Biochemist: The target is a HesA/MoeB/ThiF family protein from Archaea, and the binder is a nanobody. It covers a mostly nonpolar surface of β-strands and proline-rich loops, edged by a few acidic residues. Both chains are numbered sequentially from their first residue, so the nanobody numbers follow no antibody scheme.

Target sequence: MDLSVSEKERYDRQMRISGWGEEGQKKLKQSKVVVMGMGGLGCPASIYLAAAGVGNLVLVDKESSELSNLNRQILHWQKDLGRPKVLSAKEKIEELNSEIKVEAIKTEINEKNIEELVSGATVILDAMDNFRVRFLINRVCVEKTIPFVHAGIYGFQGQMTTIFPGKGPCLRCIFPQTPPETERFPVAGVTPGILGVLQATEVIKLIVGLGEPLIGKILFFDGEDMTFITCEVPRNPDCIICKKV

Starting nanobody: QVQLVESGGGVVQTGDSLMLSCTVSGHISDYSISGWFRQTPRKQREFVAAITWSGTLKIYGNSVKGRFTVSRDNAKNMVYLRMNSLKPEDTAVYFCAVNDDGDLGRIFGRRYDYWGQGTQVTVSS

Here is the predicted structure of the unmutated complex.
């Protein structure tokens, strides 16, 4: 599985990073990343994963684009109103990088389909905006030993963490009780733009094997003060989800 | 009705320790987040520390990390802030706050659901 001449040219600047090289790029080419949610987090994350050369991208979302999305969902443009978000995004990603495979799946993620959706994935990118699906992703990914990168946003603020089953806390360790869903929460469009790209950064680090992923750590971002805070989170030895591993 | 009352403020000297207490009246959820903020007359409220109801997560502002410790006693409905190695720049009114929605994205938000009236901490040179 060698890189083509055009792939070596496209990815030259990143392959120059110490510890990446052609071997790191081949790992990206062979990987499958499932982006769950093609909204404010999923749009910036997926476009940068595509630019980096993630060889197999799977985009999952149930919705069609609406005017109220356009302050933050940068792959959905005025001309895409009423179109399925996953098709809108797939088209732009394929125009950006024709060397990768993109699969668009318009569906609601639920108990019946999540195991199939995560099947064969190298990493899941959790770009969801509700706790019900976030904890479903957590349970299934822990059961199948698939790492995922979680983020949440509110206003100018957000948090993110990397869940690596067996090596650190899962999302249930962090949230022992499920919080209620928040409706109509405020969001500045730049906030998911930043966090989505940071999620992509974590995915790339996991696949290439570079740096230190946010395993056992939560990164908090405050855009009002331009502050980042990292907090360590221990694995809960009594966690009903991850104690099995 | 949730009500928050801070206590333990006062005048201390540089290098001293002080412990603030926040008494929570009423019911808060087991997914709530309790926070400490501080304010001087010329600045917006600054995030100091937060703790989840379970105590699993304790978060500290960069200016206080390593010096302050947040804790809670759920049986007594109390949240605490132990402040060690106090400096003159720690002088402020300290507020206890509670977010009863459990959203970690709101930890810095200064728009917590419930706020106390504050307690003055003054650190002399």
């Amino acid at each position: 599985m060698d890189l083509s001449v055009s792939e070596k040219e496209r990815y030259d600047r990143q392959m120059r990073i110490s510890g990446w090289g052609e071997e790191g790029q081949k790992k990206l080419k062979q990987s499958k990343v499932v982006v769950m949610g093609m909204g404010g987090l999923g749009c910036p994350a997926s476009i940068y994963l595509a630019a980096a050369g993630v060889g197999n991208l799977v985009l999952v979302d149930k919705e069609s684009s609406e005017l109220s999305n356009l302050n933050r969902q940068i792959l959905h443009w005025q001309k895409d109103l009423g179109r399925p978000k996953v098709l809108s995004a797939k088209e732009k990603i394929e125009e950006l990088n024709s060397e990768i495979k993109v699969e668009a799946i318009k569906t609601e993620i639920n108990e019946k389909n999540i195991e199939e959706l995560v099947s064969g994935a190298t990493v899941i990118l959790d770009a969801m905006d509700n706790f019900r699906v976030r904890f479903l992703i957590n349970r299934v990914c822990v059961e199948k030993t698939i790492p995922f990168v979680h983020a949440g946003i509110y206003g100018f603020q957000g948090q993110m963490t990397t869940i690596f089953p067996g090596k650190g806390p899962c999302l249930r360790c962090i949230f022992p009780q499920t919080p209620p869903e928040t409706e109509r929460f405020p969001v500045a469009g730049v906030t998911p733009g930043i966090l989505g790209v940071l999620q992509a950064t974590e995915v790339i680090k996991l696949i290439v094997g570079l740096g230190e992923p946010l395993i056992g750590k939560i990164l908090f971002f405050d855009g009002e003060d331009m502050t980042f805070i990292t907090c360590e989170v221990p694995r809960n030895p009594d966690c009903i989800i991850c104690k099995k591993v | 009705q949730v009500q928050l009352v801070e206590s333990g403020g006062g005048v201390v000297q540089t290098g001293d320790s002080l412990m603030l207490s926040c008494t929570v009246s009423g019911h808060i959820s087991d997914y709530s987040i309790s926070g400490w903020f501080r304010q001087t007359p010329r600045k917006q409220r600054e995030f100091v520390a937060a703790i989840t109801w379970s105590g699993t997560l304790k978060i500290y502002g960069n200016s206080v990390k390593g010096r302050f410790t947040v804790s809670r006693d759920n049986a007594k409905n109390m949240v605490y802030l132990r402040m060690n190695s106090l400096k003159p720049e720690d002088t402020a009114v300290y507020f206890c706050a509670v977010n009863d929605d459990g959203d970690l994205g709101r930890i810095f938000g200064r728009r917590y659901d419930y706020w106390g009236q504050g307690t003055q901490v003054t650190v002399s040179s």

How does the nanobody sit on that surface?

Structural biologist: CDR3 does most of the work. Its Leu104 lies against the target's Gln159 and Phe175, Arg106 against Tyr154, and Phe108 against a group that includes Phe220, Phe221 and Ile229. Next to them, the binder's Arg110 and Arg111 form salt bridges with the target's Glu224, and Arg110 also reaches Asp225. CDR2 adds Leu57 and Ile59 over Ile218, Phe220 and Cys231, while CDR1 meets the loop from Gln177 to Pro180. Everything here, structures and effects alike, is what a prediction model expects, not a measurement, and real binding may differ.

Biochemist: Start with alanine in place of Gly105, in CDR3. The glycine makes a backbone hydrogen bond to the target's Gln159. Relative to the starting design, is this variant a tighter or a looser binder?

Structural biologist: Tighter, by prediction, so it becomes the current lead. The hydrogen bond to Gln159 is no longer seen, but the new methyl group rests on the target's Ile153. A small nonpolar contact probably suits this spot.

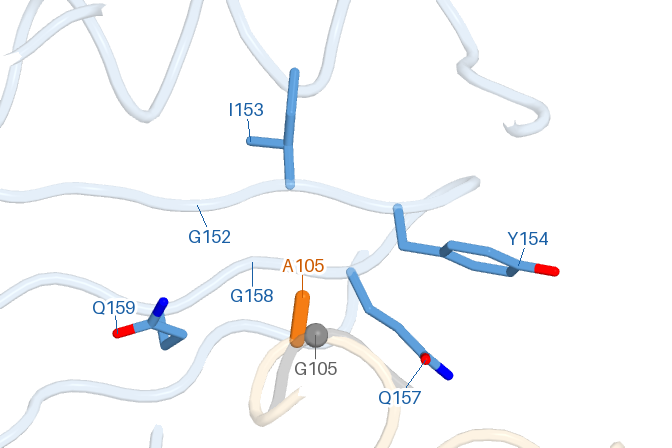
Alanine in place of the binder's Gly105, with the old side chain in gray, the new one in orange and target residues including Ile153, Gly158 and Gln159 in blue. These views use one predicted model apiece and draw its polar contacts as dashes; the discussion ignores those that don't recur across predictions.

Biochemist: Next, lysine in place of Gly102, also in CDR3. The glycine only grazes the target's Phe175 and Pro179. Does the substitution improve binding?

Structural biologist: No, the model expects it to make binding far worse, and the current lead stays. Lys102 lies along the target's Pro179 and Pro180, and the binder's Phe108 gains contact with Thr227. Those contacts don't explain the large loss. One possibility is that the loop needs glycine's flexibility here.

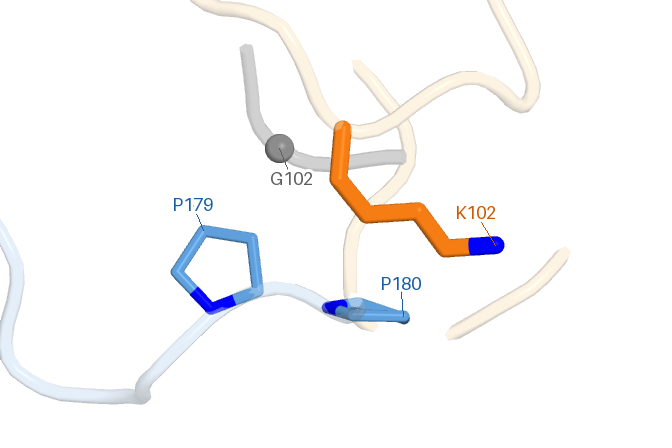
Lysine in place of the binder's Gly102, near the target's Pro179 and Pro180.

Biochemist: Now two CDR3 substitutions together: serine in place of Asp101, which lightly touches the target's Pro179 and Pro180, and valine in place of Ile107, which sits against Phe220. Do they favour or disfavour binding?

Structural biologist: The pair is predicted to favour binding, and both changes are carried forward in the new lead. The contacts hardly move: Ser101 still brushes the two prolines, and Val107 still covers the target's Phe220. Removing a negative charge beside nonpolar prolines may help, but the two effects can't be separated.

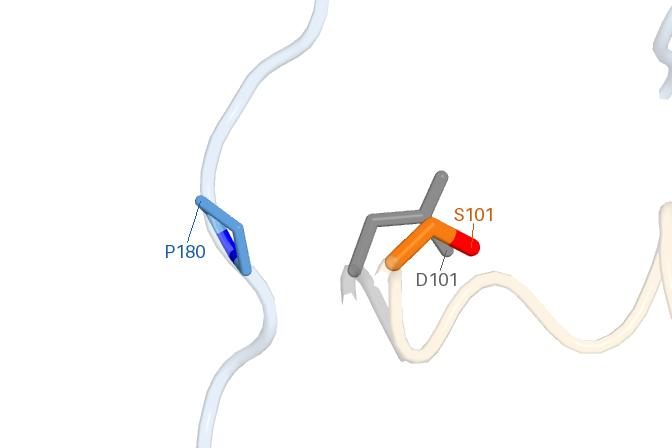
Serine in place of the binder's Asp101, near the target's Pro180.

Biochemist: Another pair: valine in place of Asp30 in CDR1, and tyrosine in place of Phe108 in CDR3. Asp30 rests on the target's Gln177; Phe108 covers Phe221, Asp222, Thr227 and Ile229. Is this variant tighter or looser than the current lead?

Structural biologist: Neither; predicted affinity matches the lead, which stays as it was. Tyr108 gains contacts with the target's Phe220 and Phe228, a hydrogen bond to Thr227 and a backbone hydrogen bond to Gln157. Against that, Val30 has only a slight touch on Gln177, and the binder's Asn62 loses its hydrogen bond to the backbone of Phe228. Gains and losses may cancel, though the pair doesn't show which change does what.

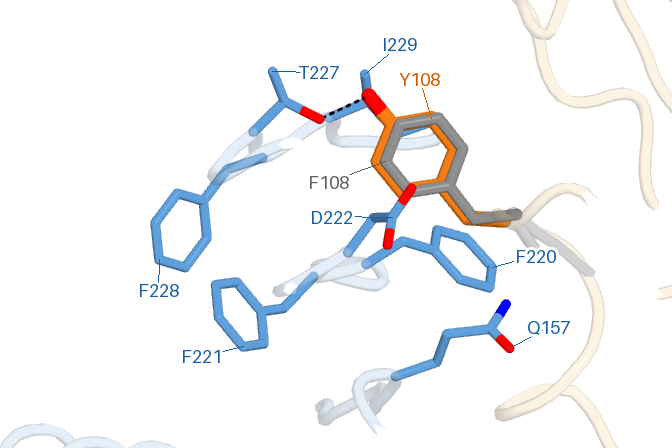
Tyrosine in place of the binder's Phe108, among target residues including Phe221, Asp222, Thr227 and Ile229.

Biochemist: Then asparagine in place of Gly102, combined with lysine in place of Arg111. Gly102 has its light touch on the target's Phe175 and Pro179, and Arg111 holds a salt bridge with Glu224. Does this pair improve binding?

Structural biologist: No, it is predicted to make binding far worse, and the lead is unchanged. Asn102 does form a hydrogen bond with the target's Thr182. But Lys111 keeps no lasting contact with the target, so the salt bridge to Glu224 is gone, as is Asn62's hydrogen bond to the backbone of Phe228. Losing that charge pairing is a plausible cost, but the share due to each substitution is unknown.

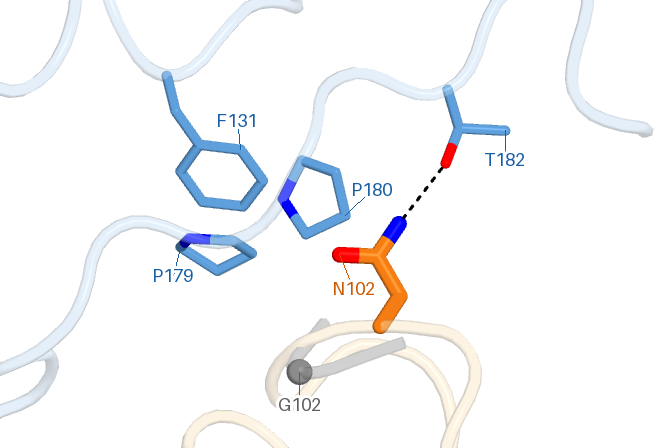
Asparagine in place of the binder's Gly102, near the target's Phe131, Pro179, Pro180 and Thr182.

Biochemist: Take Gly102 alone again, this time with aspartate in its place. The starting contacts are the same faint ones with the target's Phe175 and Pro179. Does it favour or disfavour binding?

Structural biologist: It disfavours binding in the prediction, so the lead stands. Asp102 settles against the target's Pro179, while the binder's Asp30 loses its contact with Gln177. As with lysine, the added side chain finds something to touch without any predicted benefit, which again fits a need for glycine.

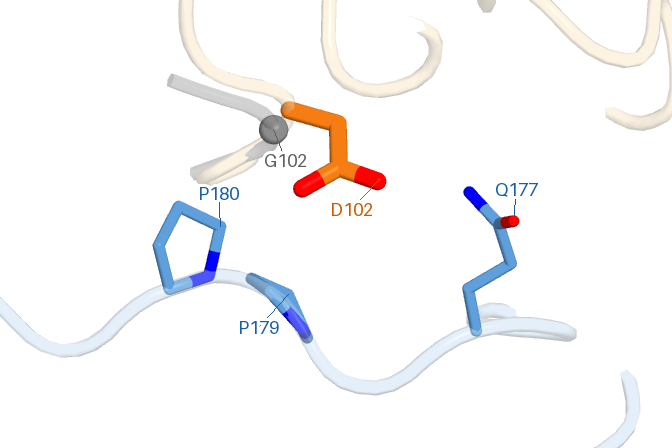
Aspartate in place of the binder's Gly102, near the target's Gln177, Pro179 and Pro180.

Biochemist: Both single changes there brought in a charge. What about leucine in place of Gly102, where the glycine just skims Phe175 and Pro179? Tighter or looser than the current lead?

Structural biologist: Looser, according to the model, and the lead is kept. Leu102 makes fuller contact with the target's Phe175 and Pro179, and the binder's Ala105 now also meets Tyr154. A nonpolar side chain on a nonpolar surface still loses, so charge alone can't be the problem. Loss of glycine's flexibility remains the simplest inference.

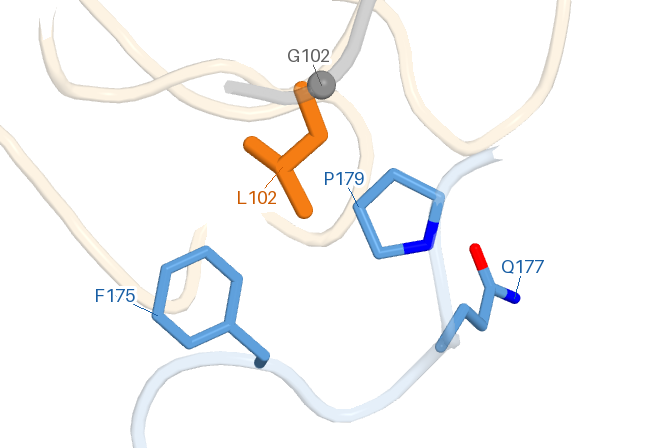
Leucine in place of the binder's Gly102, near the target's Phe175, Gln177 and Pro179.

Biochemist: Back to Phe108, which covers the target's Phe221, Asp222, Thr227 and Ile229. Does tryptophan in its place improve binding?

Structural biologist: No, predicted binding gets worse, and the lead doesn't change. Trp108 keeps Asp222, Thr227 and Ile229 but loses Phe221, while the binder's Leu57 picks up Cys231. The larger ring system probably fits this site less well.

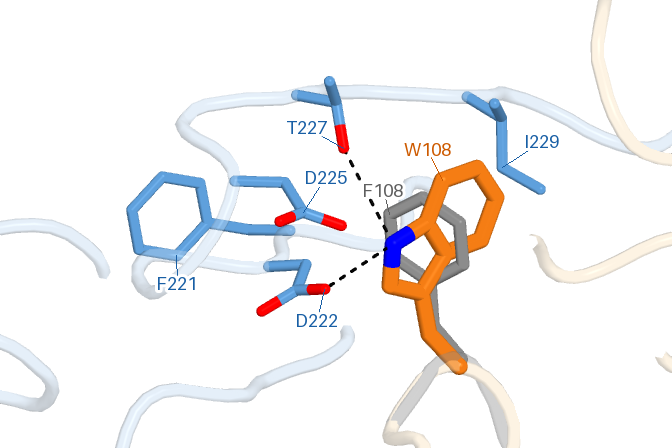
Tryptophan in place of the binder's Phe108, near the target's Phe221, Asp222, Asp225, Thr227 and Ile229.

Biochemist: Its neighbour Gly109 has only a faint contact with the target's Gln157. Comment on proline in place of Gly109.

Structural biologist: It is expected to disfavour binding, so the lead remains. Pro109 has no lasting contact with the target, and the whole nanobody shifts. The binder's Thr52, Leu57 and Lys65 gain the target's Pro176, Ile174 and Glu232 respectively. In exchange, Phe47 loses Ile229, Leu57 loses Ile218, and Asn62 loses the backbone of Phe228. Proline's rigidity probably forces the loop into another shape.

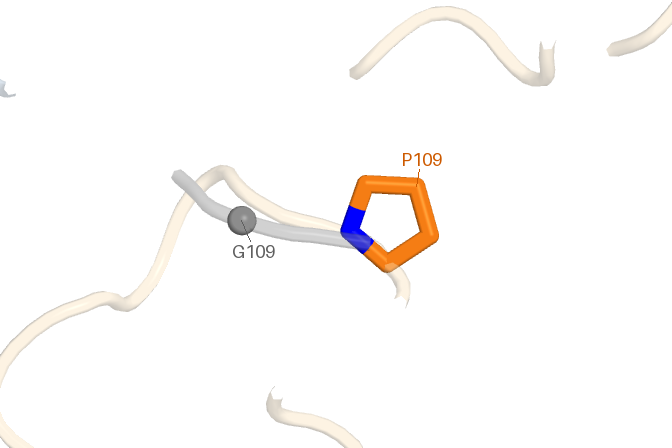
Proline in place of the binder's Gly109, with the old binder laid onto the new pose and no target residue close enough to be drawn.

Biochemist: Now arginine in place of Ser54 in CDR2, together with tryptophan in place of Phe108. Ser54 just reaches the target's Pro176; Phe108 has its usual contacts with Phe221, Asp222, Thr227 and Ile229. Tighter or looser?

Structural biologist: Looser, by prediction, and the lead holds. Arg54 lies on the target's Pro176, and Trp108 forms hydrogen bonds with Asp222 and Thr227 while still touching Ile229. Meanwhile the binder's Phe47 loses Ile229 and Leu57 loses Val233. Tryptophan alone was already unfavourable, so its size may again be the cause; what Arg54 contributes is unclear.

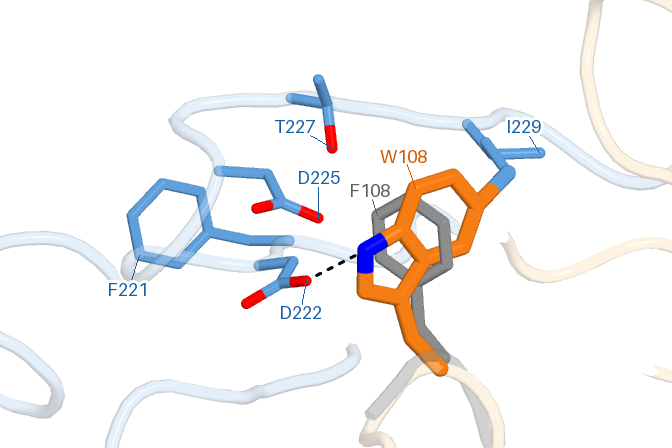
Tryptophan in place of the binder's Phe108 in the double variant, near the target's Phe221, Asp222, Asp225, Thr227 and Ile229.

Biochemist: In CDR2, Leu57 covers the target's Ile218 and Val233. Does isoleucine in place of Leu57 improve binding?

Structural biologist: No, it's predicted to be roughly neutral, and the lead is retained. Ile57 stays on the target's Val233 and exchanges Ile218 for Ile174. The two side chains are alike in size and both nonpolar, which probably explains the small effect.

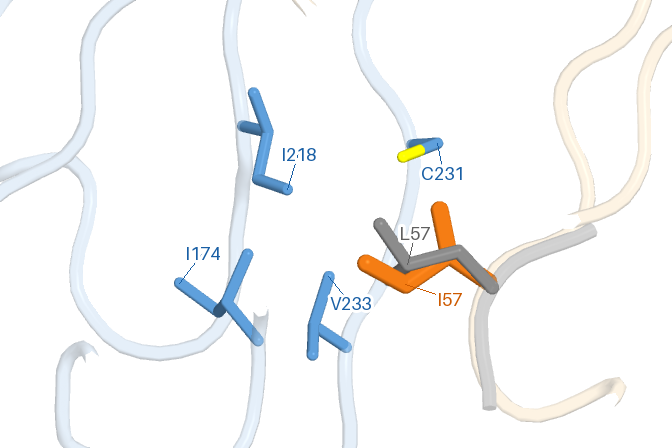
Isoleucine in place of the binder's Leu57, near the target's Ile174, Ile218, Cys231 and Val233.

Biochemist: Consider leucine in place of Asn99, at the start of CDR3. The asparagine has no lasting contact with the target. Does the change favour or disfavour binding?

Structural biologist: It does neither in the prediction, so the lead stays put. Leu99 doesn't engage the target either, which fits the lack of effect.

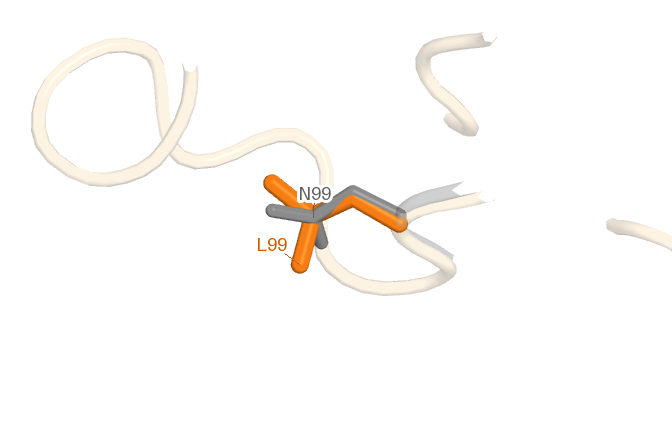
Leucine in place of the binder's Asn99, with no target residue close enough to be drawn.

Biochemist: Two more in CDR2: aspartate in place of Ser54, which grazes the target's Pro176, and asparagine in place of Ile59, which sits on Phe220 and Cys231. Is this variant tighter or looser?

Structural biologist: Far looser, the model predicts, and the lead is unchanged. The model can't place this variant reliably, so its new contacts can't be described. A polar asparagine probably suits the nonpolar patch around Phe220 poorly, but the pair leaves each share of the loss unsettled.

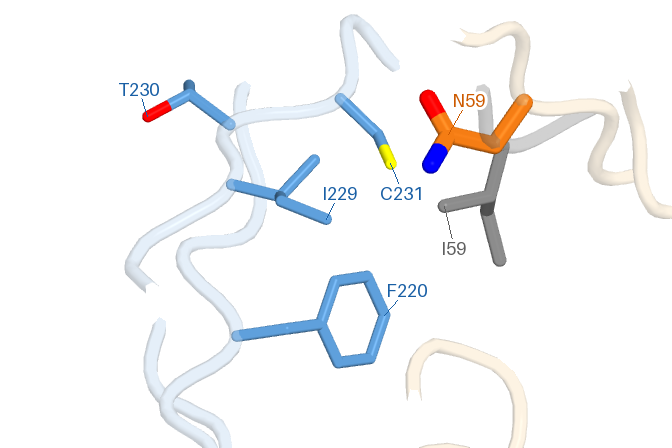
Asparagine in place of the binder's Ile59, near the target's Phe220, Ile229, Thr230 and Cys231.

Biochemist: Return to position 105, where the lead's Ala105 touches the target's Ile153 and Gly158. Does glutamine in place of Ala105 improve binding?

Structural biologist: No, it is predicted to make binding worse, and alanine is kept. Gln105 touches more of the target, from Gly152 to Tyr154 plus Gly158 and Gln159, and its side chain hydrogen-bonds to the backbone of Ile153. The contacts therefore don't explain the loss. Perhaps a long polar side chain costs more to bury here than it returns.

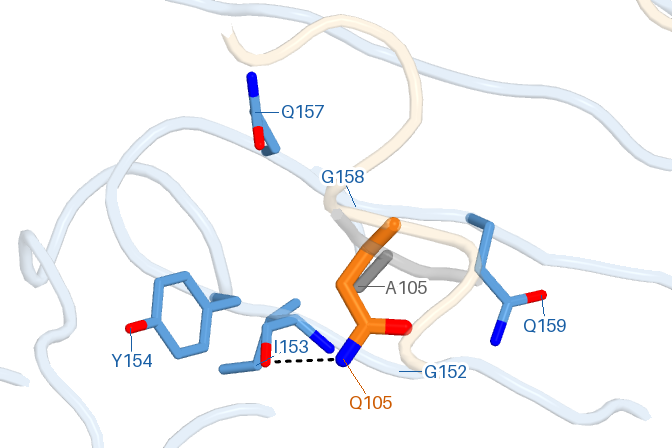
Glutamine in place of the binder's Ala105, among target residues including Gly152, Ile153, Tyr154 and Gln159.

Biochemist: Next, alanine in place of Ile59 with tyrosine in place of Arg110. Ile59 covers the target's Phe220 and Cys231; Arg110 forms salt bridges with Glu224 and Asp225. Comment on the pair.

Structural biologist: It is predicted to disfavour binding, and the lead is not replaced. Ala59 keeps Cys231 but loses Phe220, and Tyr110 only skims Glu224, without the salt bridges. The binder's Leu57 gains Cys231. Lost nonpolar cover and lost charge pairing could both matter, in unknown proportion.

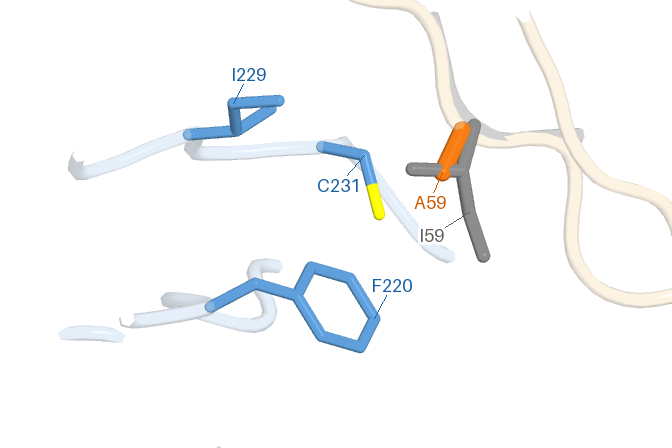
Alanine in place of the binder's Ile59, near the target's Phe220, Ile229 and Cys231.

Biochemist: And leucine in place of Phe108, which covers the target's Phe221, Asp222, Thr227 and Ile229. Is it tighter or looser than the current lead?

Structural biologist: Tighter, by prediction, and it becomes the new lead. Leu108 gives up Thr227 but gains Phe220, while keeping Phe221, Asp222 and Ile229. A smaller, flexible nonpolar side chain probably fits better among these residues.

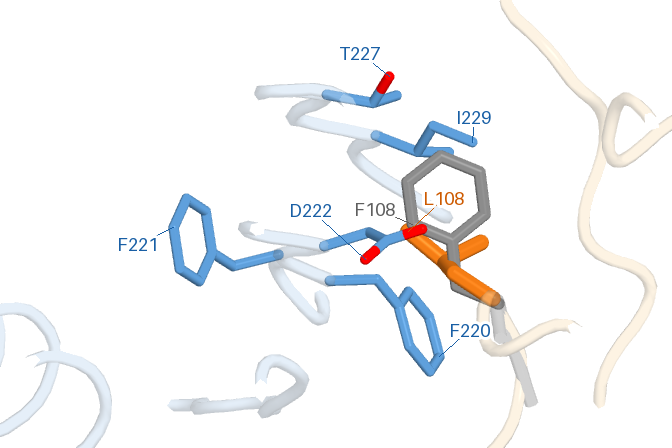
Leucine in place of the binder's Phe108, near the target's Phe220, Phe221, Asp222, Thr227 and Ile229.

Biochemist: So which design is best overall?

Structural biologist: That one, with Ser101, Ala105, Val107 and Leu108 together. It is predicted to bind far better than the starting nanobody.

Best design: QVQLVESGGGVVQTGDSLMLSCTVSGHISDYSISGWFRQTPRKQREFVAAITWSGTLKIYGNSVKGRFTVSRDNAKNMVYLRMNSLKPEDTAVYFCAVNDSGDLARVLGRRYDYWGQGTQVTVSS

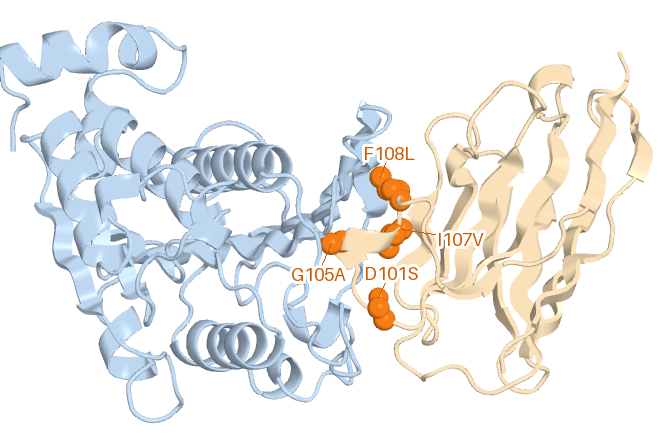
The whole final complex, with the target in pale blue, the binder in pale orange and the side chains that differ from the start as orange spheres.

Biochemist: What, then, does this target want from a binder?

Structural biologist: The predictions favor a nonpolar core with charge pairing at its edge. At position 108, leucine does best against the target's Phe220, Phe221 and Ile229; tryptophan is worse, and tyrosine, tested only in a pair, is neutral. Position 105 wants a small side chain: alanine beats both glycine and glutamine. Position 107 accepts valine over Phe220, and position 57 takes leucine or isoleucine equally well.

Keep Gly102, since every replacement tried there lowers predicted binding, and avoid proline at 109. Keeping Ile59 over Phe220 and Cys231, and Arg110 and Arg111 facing Glu224, looks prudent, though those positions were changed only in pairs. Serine at 101 is likewise supported only alongside Val107. Above all, don't judge a substitution by how much it touches: Lys102 and Gln105 both gain contacts, and both are predicted to weaken binding.